A phenylalanine on one helix of the target, a bacterial transcriptional regulator, lay among the nonpolar side chains of the starting design, an 85-residue minibinder. Every structure and binding outcome here came from computation, and none from experiment.

Target: MPALEKKYFKELYPLKAIHNDEDYRYALKSMESVFDETDGRLAEYAETLAILIEYYEDAHFQINEEDGVEILKFLMDQNNLKQKDIVGIIGGKSTVSEVLSGKRPLNLHHIKALSEKFNVKMSTFV

Starting design: MVSVKALLKLGGETAFEILENAVENTEKRIEESGEITEEQEELIEELKKILRKFYKLYRKGLGRSPEAVEALEKFLKILEKLKKQ

Backbone model:
Amino acid sequence: MPALEKKYFKELYPLKAIHNDEDYRYALKSMESVFDETDGRLAEYAETLAILIEYYEDAHFQINEEDGVEILKFLMDQNNLKQKDIVGIIGGKSTVSEVLSGKRPLNLHHIKALSEKFNVKMSTFV
Amino acid sequence: MVSVKALLKLGGETAFEILENAVENTEKRIEESGEITEEQEELIEELKKILRKFYKLYRKGLGRSPEAVEALEKFLKILEKLKKQ
């Protein structure tokens, strides 16, 4: 299907590794120009480019401790859970309070227990 | 309420699963508290529509685009509105 102009392909981010912010922004703009393609070569291009973008994002947009606590609070709220309901999962009452206030970081044992409790990946909290 | 920034860092698949569960839990809470109103039904359907839009954007590599951010911001506002009801 020749639905695509030759010039259009030459201006798209080539299907290569994304090494920096400039490559990333170019890749995102390229995805915007092909967003609505559902089949054909541009759809295949978009699918592959999405994989490259995701790989770059996974390496450069990491969850930090502050974000992990925000997500924990959201999960507690959505499941109608209070601090007392997390006691025993991540330790005692003071530990829970300190984690939720940001005074104490989650450790690996906490993250494992929480991921099992909420049925989410451990990376949700790390 | 969780920030859009935190949701974007999770990645689209994980964020989608968490938000989908939030809609389901909200639906259950409202049904258990009484009869669901027409407004509540409309808001819940809007949440589901926004999630479908977000997932489509994510699969196309636009999960952090301005359109995706706007969709998630709207989602969280509606979810908060339903929480107050």

All mutations were made in the binder.

## Mutant 1: position 19

Given p.Leu19Tyr, the model expected binding far below that of the starting design. Leu19, in the binder's second helix, had rested against target Phe74. The mutant could not be placed reliably, but a bulky, hydroxyl-bearing ring probably suited this nonpolar spot poorly.

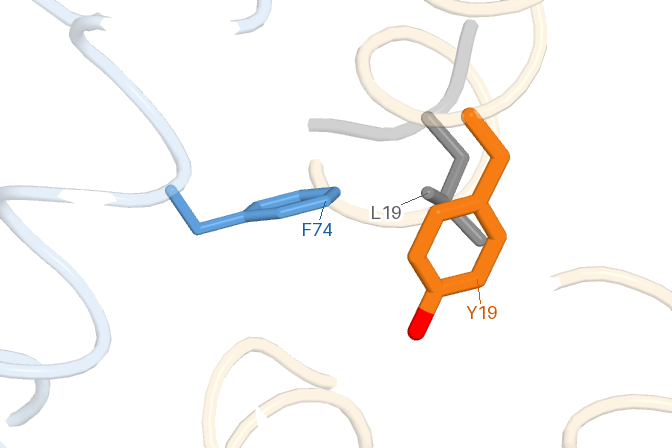
The p.Leu19Tyr mutation beside target Phe74, with the old side chain gray, the new one orange and the target blue. Dashes in these pictures mark polar contacts in a single prediction; the text follows the consensus of the predictions, so the two can differ.

## Mutant 2: position 83

What p.Lys83Phe did, basically, was reduce predicted binding. Lys83, in the binder's fourth helix, had formed a salt bridge with target Asp77. Phenylalanine has no charge to offer a carboxylate, a plausible cause, although the mutant's pose was uncertain.

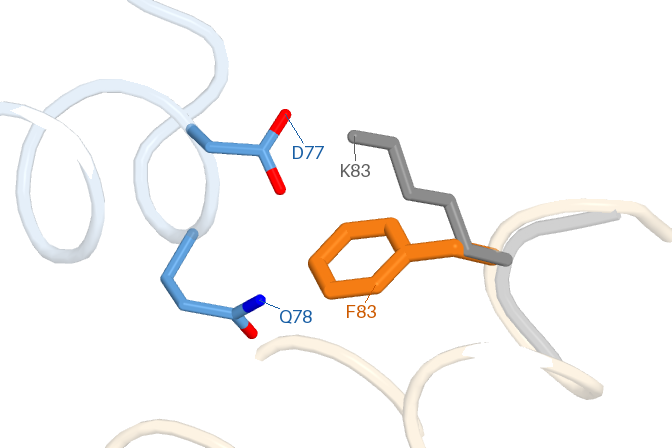
The p.Lys83Phe mutation, overlaid on the earlier pose, with target Asp77 and Gln78.

## Mutant 3: positions 10, 57 and 64

Following p.Leu10Met, p.Leu57Gly and p.Arg64Lys, the target was predicted to be bound far worse than by the starting design. Binder Leu10 had touched target Ile63, Ile71 and Thr124, binder Leu57 had met target Phe35, and binder Arg64 had lain against target Glu57 and Phe61. No dependable pose emerged. Glycine removes a side chain and tends to loosen a helix, but no mutation could be singled out.

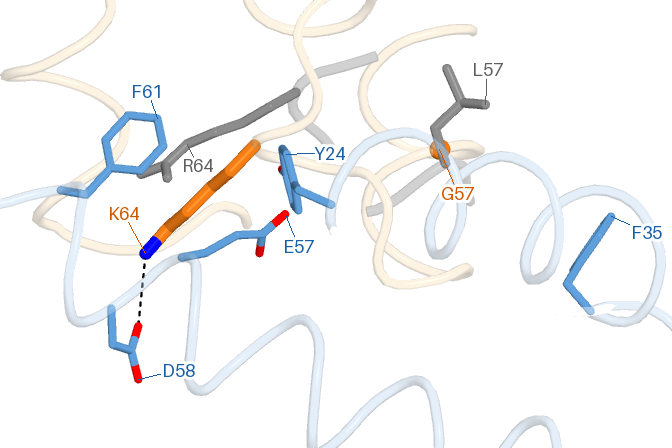
The p.Arg64Lys and p.Leu57Gly mutations with target Tyr24, Phe35, Glu57, Asp58 and Phe61.

## Mutant 4: position 19

Modeling suggested that, upon p.Leu19Gly, the binder lost much of its affinity for the target. Glycine left no side chain to cover target Phe74, and the complex was unresolved. Together with the tyrosine mutant, this implied a need for a nonpolar group of about leucine's size.

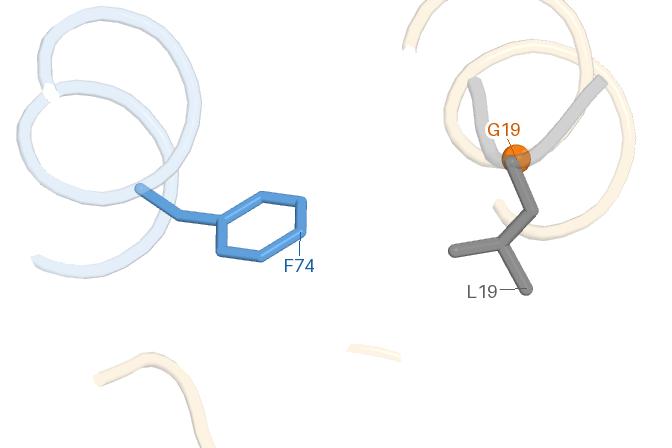
The p.Leu19Gly mutation beside target Phe74.

## Mutant 5: position 22

Given p.Ala22Asn, the model expected sharply diminished binding. Ala22, in the binder's second helix, had sat against target Phe74 and Gln78. A larger, polar amide may not have fitted where a methyl group did, though no trustworthy pose was available to show it.

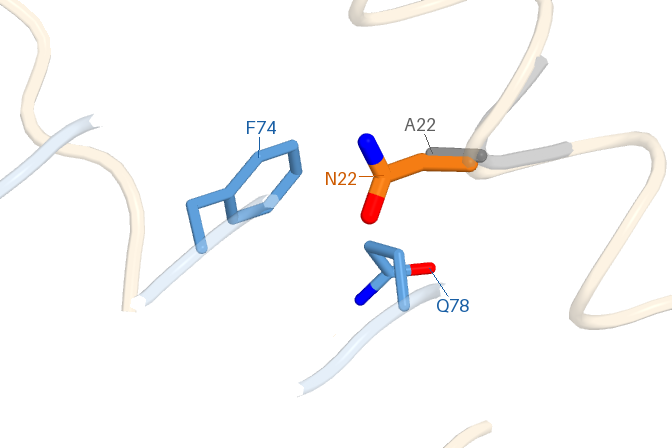
The p.Ala22Asn mutation, overlaid on the earlier pose, with target Phe74 and Gln78.

## Mutant 6: positions 1, 25 and 60

What p.Met1Ile, p.Asn25Ser and p.Lys60Val did together was greatly reduce predicted binding. Binder Met1 had touched target Phe74, and binder Asn25 had hydrogen-bonded to the backbone of target Gln78. Binder Lys60 had lain along target Phe35 while bonding to the backbone of Glu37. The replacements all had less reach, but their effects were inseparable and the placement doubtful. The starting design remained the best design so far.

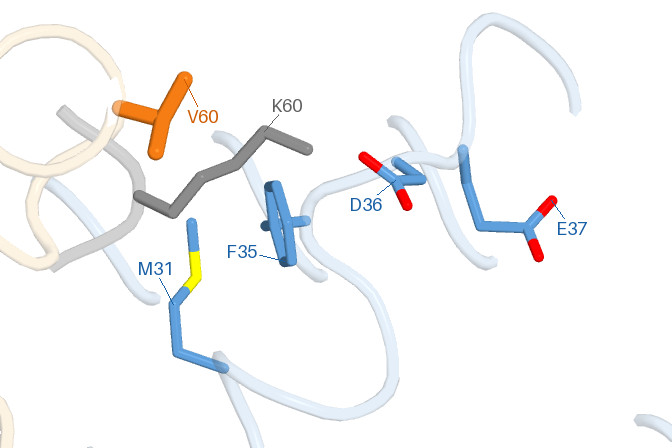
The p.Lys60Val mutation with target Met31, Phe35, Asp36 and Glu37.

## Mutant 7: positions 2, 14 and 26

Following p.Val2Ile, p.Thr14Asp and p.Thr26Trp, the target was predicted to be bound better than by the starting design. Ile2, in the binder's opening loop, kept valine's contacts with target Glu70, Ile71 and Phe74. In the second helix, the threonines had only grazed the target, whereas Asp14 hydrogen-bonded to target Ser123 and Trp26 to target Gln78. Binder Glu13 also gained a salt bridge with target Lys121, and binder Asn21 a hydrogen bond to target Asn79. The added polar pairings may have helped, but credit belonged to the set, which was carried forward.

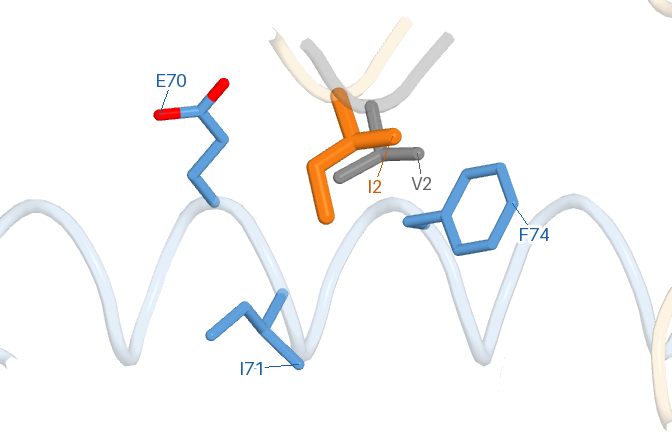
The p.Val2Ile mutation with target Glu70, Ile71 and Phe74.

## Mutant 8: positions 5, 11 and 26

Modeling suggested that, upon p.Lys5Asn, p.Gly11Ser and p.Trp26Gln, the binder lost affinity relative to mutant 7. Positions 5 and 11 made no lasting target contact before or after. Binder Gln26 merely brushed target Gln78, to which tryptophan had bonded, and binder Asn21 lost its bond to target Asn79, although binder Ala6 gained contact with target Glu70. The lost bonds offered an explanation, but the other mutations could have affected the binder's fold.

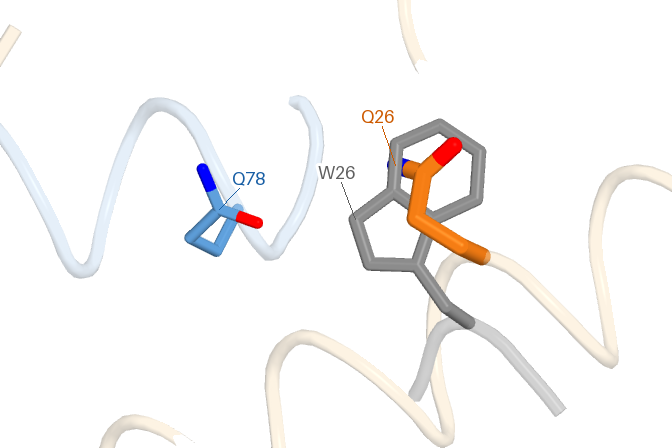
The p.Trp26Gln mutation beside target Gln78.

## Mutant 9: position 64

Given p.Arg64Val, the model expected binding far weaker than that of mutant 7. From a binder loop, Arg64 had lain against target Phe61 and formed a salt bridge with target Glu57. Short, uncharged valine presumably could not fill both roles, and the model settled on no convincing arrangement.

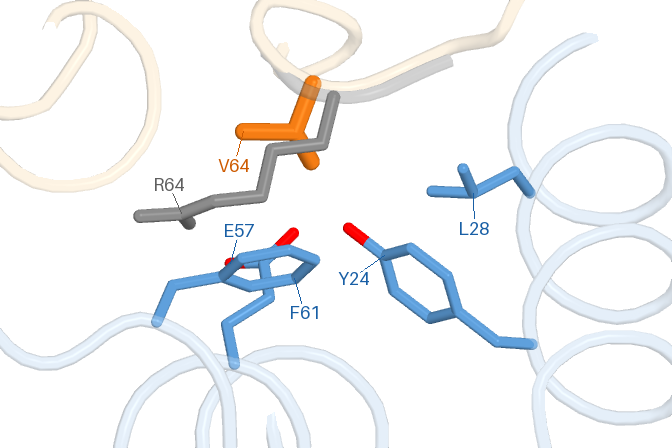
The p.Arg64Val mutation with target Tyr24, Leu28, Glu57 and Phe61.

## Mutant 10: position 18

What p.Ile18Tyr did was cut predicted binding severely. Ile18, in the binder's second helix, had nestled against target Phe74 and Leu75. Tyrosine was perhaps too long and polar for that hydrophobic patch, though the mutant's position on the target was unclear.

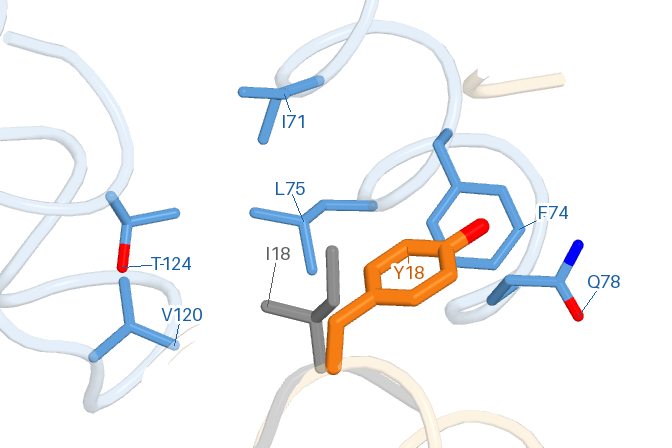
The p.Ile18Tyr mutation, overlaid on the earlier pose, with target Ile71, Phe74, Leu75, Gln78, Val120 and Thr124.

## Mutant 11: position 6

Following p.Ala6Val, the target was predicted to be bound far better than by mutant 7. Ala6, in the binder's first helix, had hardly reached target Ile63, Asp67 and Glu70. Valine packed against Asp67, Glu70 and Ile71, suggesting that its extra methyl groups filled a gap. Binder Glu17 gained a salt bridge with target Lys121 and binder Asn25 met target Asn79, while binder Lys9 stopped packing against target Asp67. This became the best design so far.

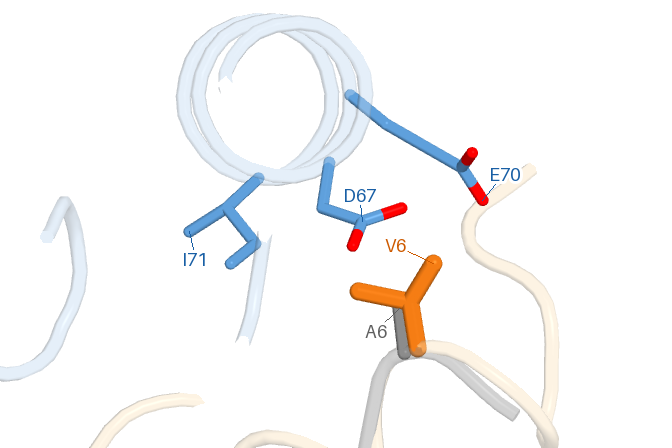
The p.Ala6Val mutation with target Asp67, Glu70 and Ile71.

## Mutant 12: positions 2, 19 and 56

Modeling suggested that, upon p.Ile2Gln, p.Leu19Ile and p.Lys56Val, the binder lost a great deal of affinity relative to mutant 11. None of the new residues held a stable target contact. Binder Ile2 and Leu19 had both covered target Phe74, while binder Lys56 had only skimmed target Phe35. Binder Met1 also left Phe74, and binder Ser3 lost its hydrogen bonds to target Glu70. The binder's N-terminus appeared to have come away, though no single mutation could be blamed.

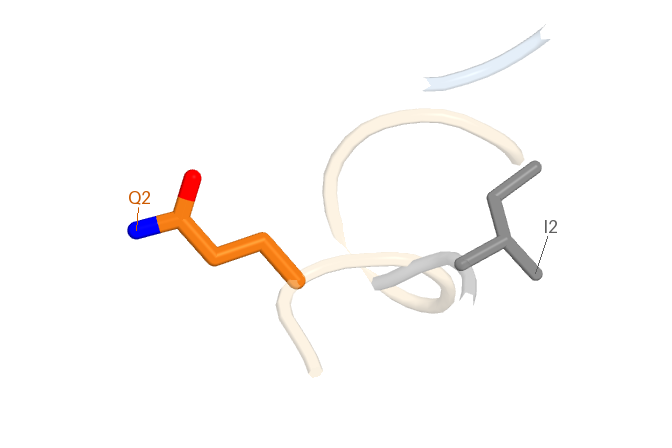
The p.Ile2Gln mutation, with the old binder overlaid on the new pose and no target residue near enough to draw.

## Mutant 13: position 22

Given p.Ala22Leu, the model expected much poorer binding than for mutant 11. Binder Ala22 had touched target Gln78, and leucine reached Phe74 as well. However, binder Ile18 shifted from target Phe74 and Leu75 to Thr124, and binder Asn21 traded target Asn79 for the backbone of Asn119. Leucine seemed to displace the helix. Since asparagine had also fared badly, size was the likely constraint.

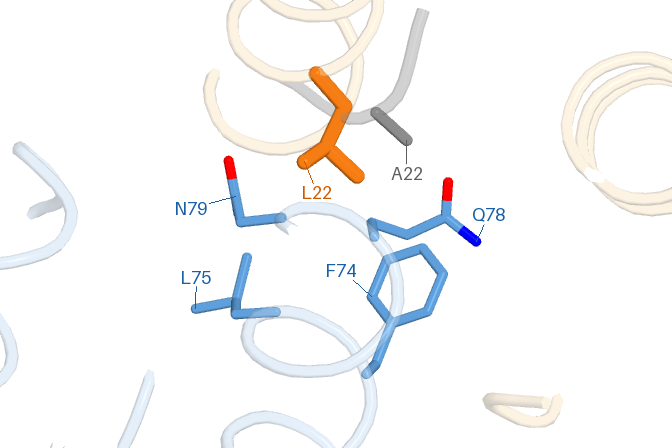
The p.Ala22Leu mutation with target Phe74, Leu75, Gln78 and Asn79.

## Mutant 14: position 2

What p.Ile2His did was reduce predicted binding steeply. Histidine hydrogen-bonded to target Glu70 but gave up isoleucine's contacts with target Ile71 and Phe74. Binder Ser3 lost its own bonds to Glu70, and binder Leu19 left Phe74. The new polar contact apparently could not repay the lost nonpolar packing.

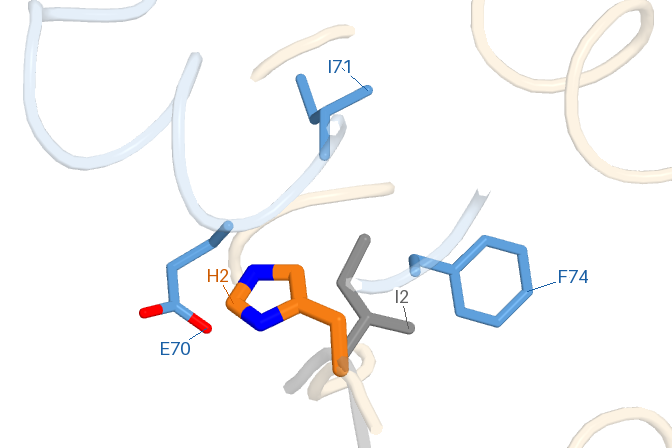
The p.Ile2His mutation with target Glu70, Ile71 and Phe74.

## Mutant 15: position 2

Following p.Ile2Tyr, the target was predicted to be bound far worse than by mutant 11. Tyrosine still touched target Phe74, but left Glu70 and Ile71 for Lys73 and Asp77, hydrogen-bonding to the former's backbone and to the latter. Binder Met1 and Leu19 both lost target Phe74. Like histidine, this ring seemed unable to sit where a compact aliphatic side chain had.

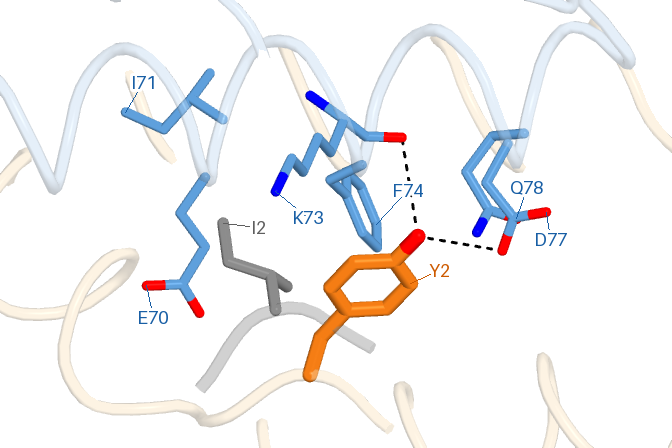
The p.Ile2Tyr mutation with target Glu70, Ile71, Lys73, Phe74, Asp77 and Gln78.

## Mutant 16: position 8

Modeling suggested that, upon p.Leu8Lys, the binder gained affinity relative to mutant 11. Leu8, in the binder's first helix, had scarcely met target Phe61, whereas lysine packed against it. Its longer chain may have reached the ring more easily, and its charge could have suited this acidic region. Binder Lys9 regained its packing against target Asp67. The predicted gain came although binder Glu17 lost its salt bridge and binder Glu67 approached the like-charged target Glu32. The mutation was kept.

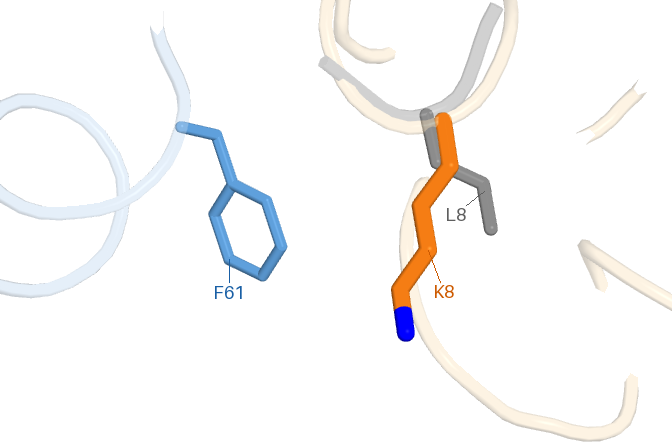
The p.Leu8Lys mutation beside target Phe61.

## The resulting design

Mutant 16 was the best overall, carrying p.Val2Ile, p.Ala6Val, p.Leu8Lys, p.Thr14Asp and p.Thr26Trp. Its interface was modeled with confidence, and its predicted binding far exceeded that of the starting design.

Final design: MISVKVLKKLGGEDAFEILENAVENWEKRIEESGEITEEQEELIEELKKILRKFYKLYRKGLGRSPEAVEALEKFLKILEKLKKQ

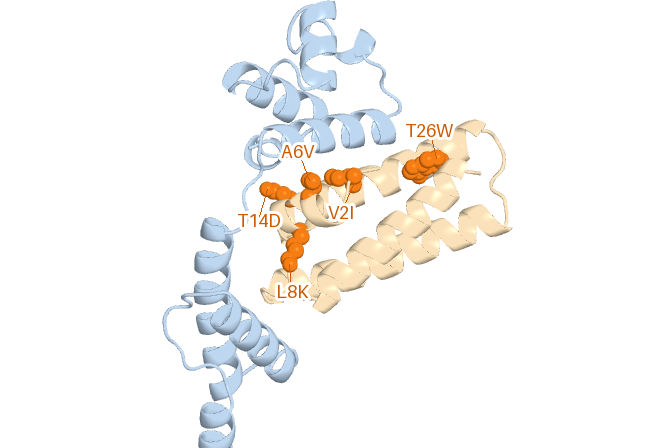
The whole final complex, with the target pale blue, the binder pale orange and the side chains that differ from the start as orange spheres.

## What the predictions favored

The predictions favored aliphatic side chains around target Ile71, Phe74 and Leu75: isoleucine or valine at binder position 2, valine at 6, isoleucine at 18 and leucine at 19, with a small alanine at 22. Binder Leu10 also met Ile71, and binder Leu57 and Leu62 covered a separate patch around target Phe35, though these were not tested alone.

Around that core, the model preferred long, positive side chains, with binder Lys8 at target Phe61, binder Arg64 at target Glu57 and Phe61, and binder Lys83 at target Asp77. Hydrogen bonds from binder Ser3, Asp14, Asn21, Asn25 and Trp26 accompanied the best design, without individual proof of their value.

The changes to avoid, by these predictions, were aromatic rings at binder positions 2, 18 and 19, glycine at 19, larger residues at 22, and nonpolar replacements at 64 and 83. New contacts did not compensate when neighboring binder residues were drawn away from target Phe74.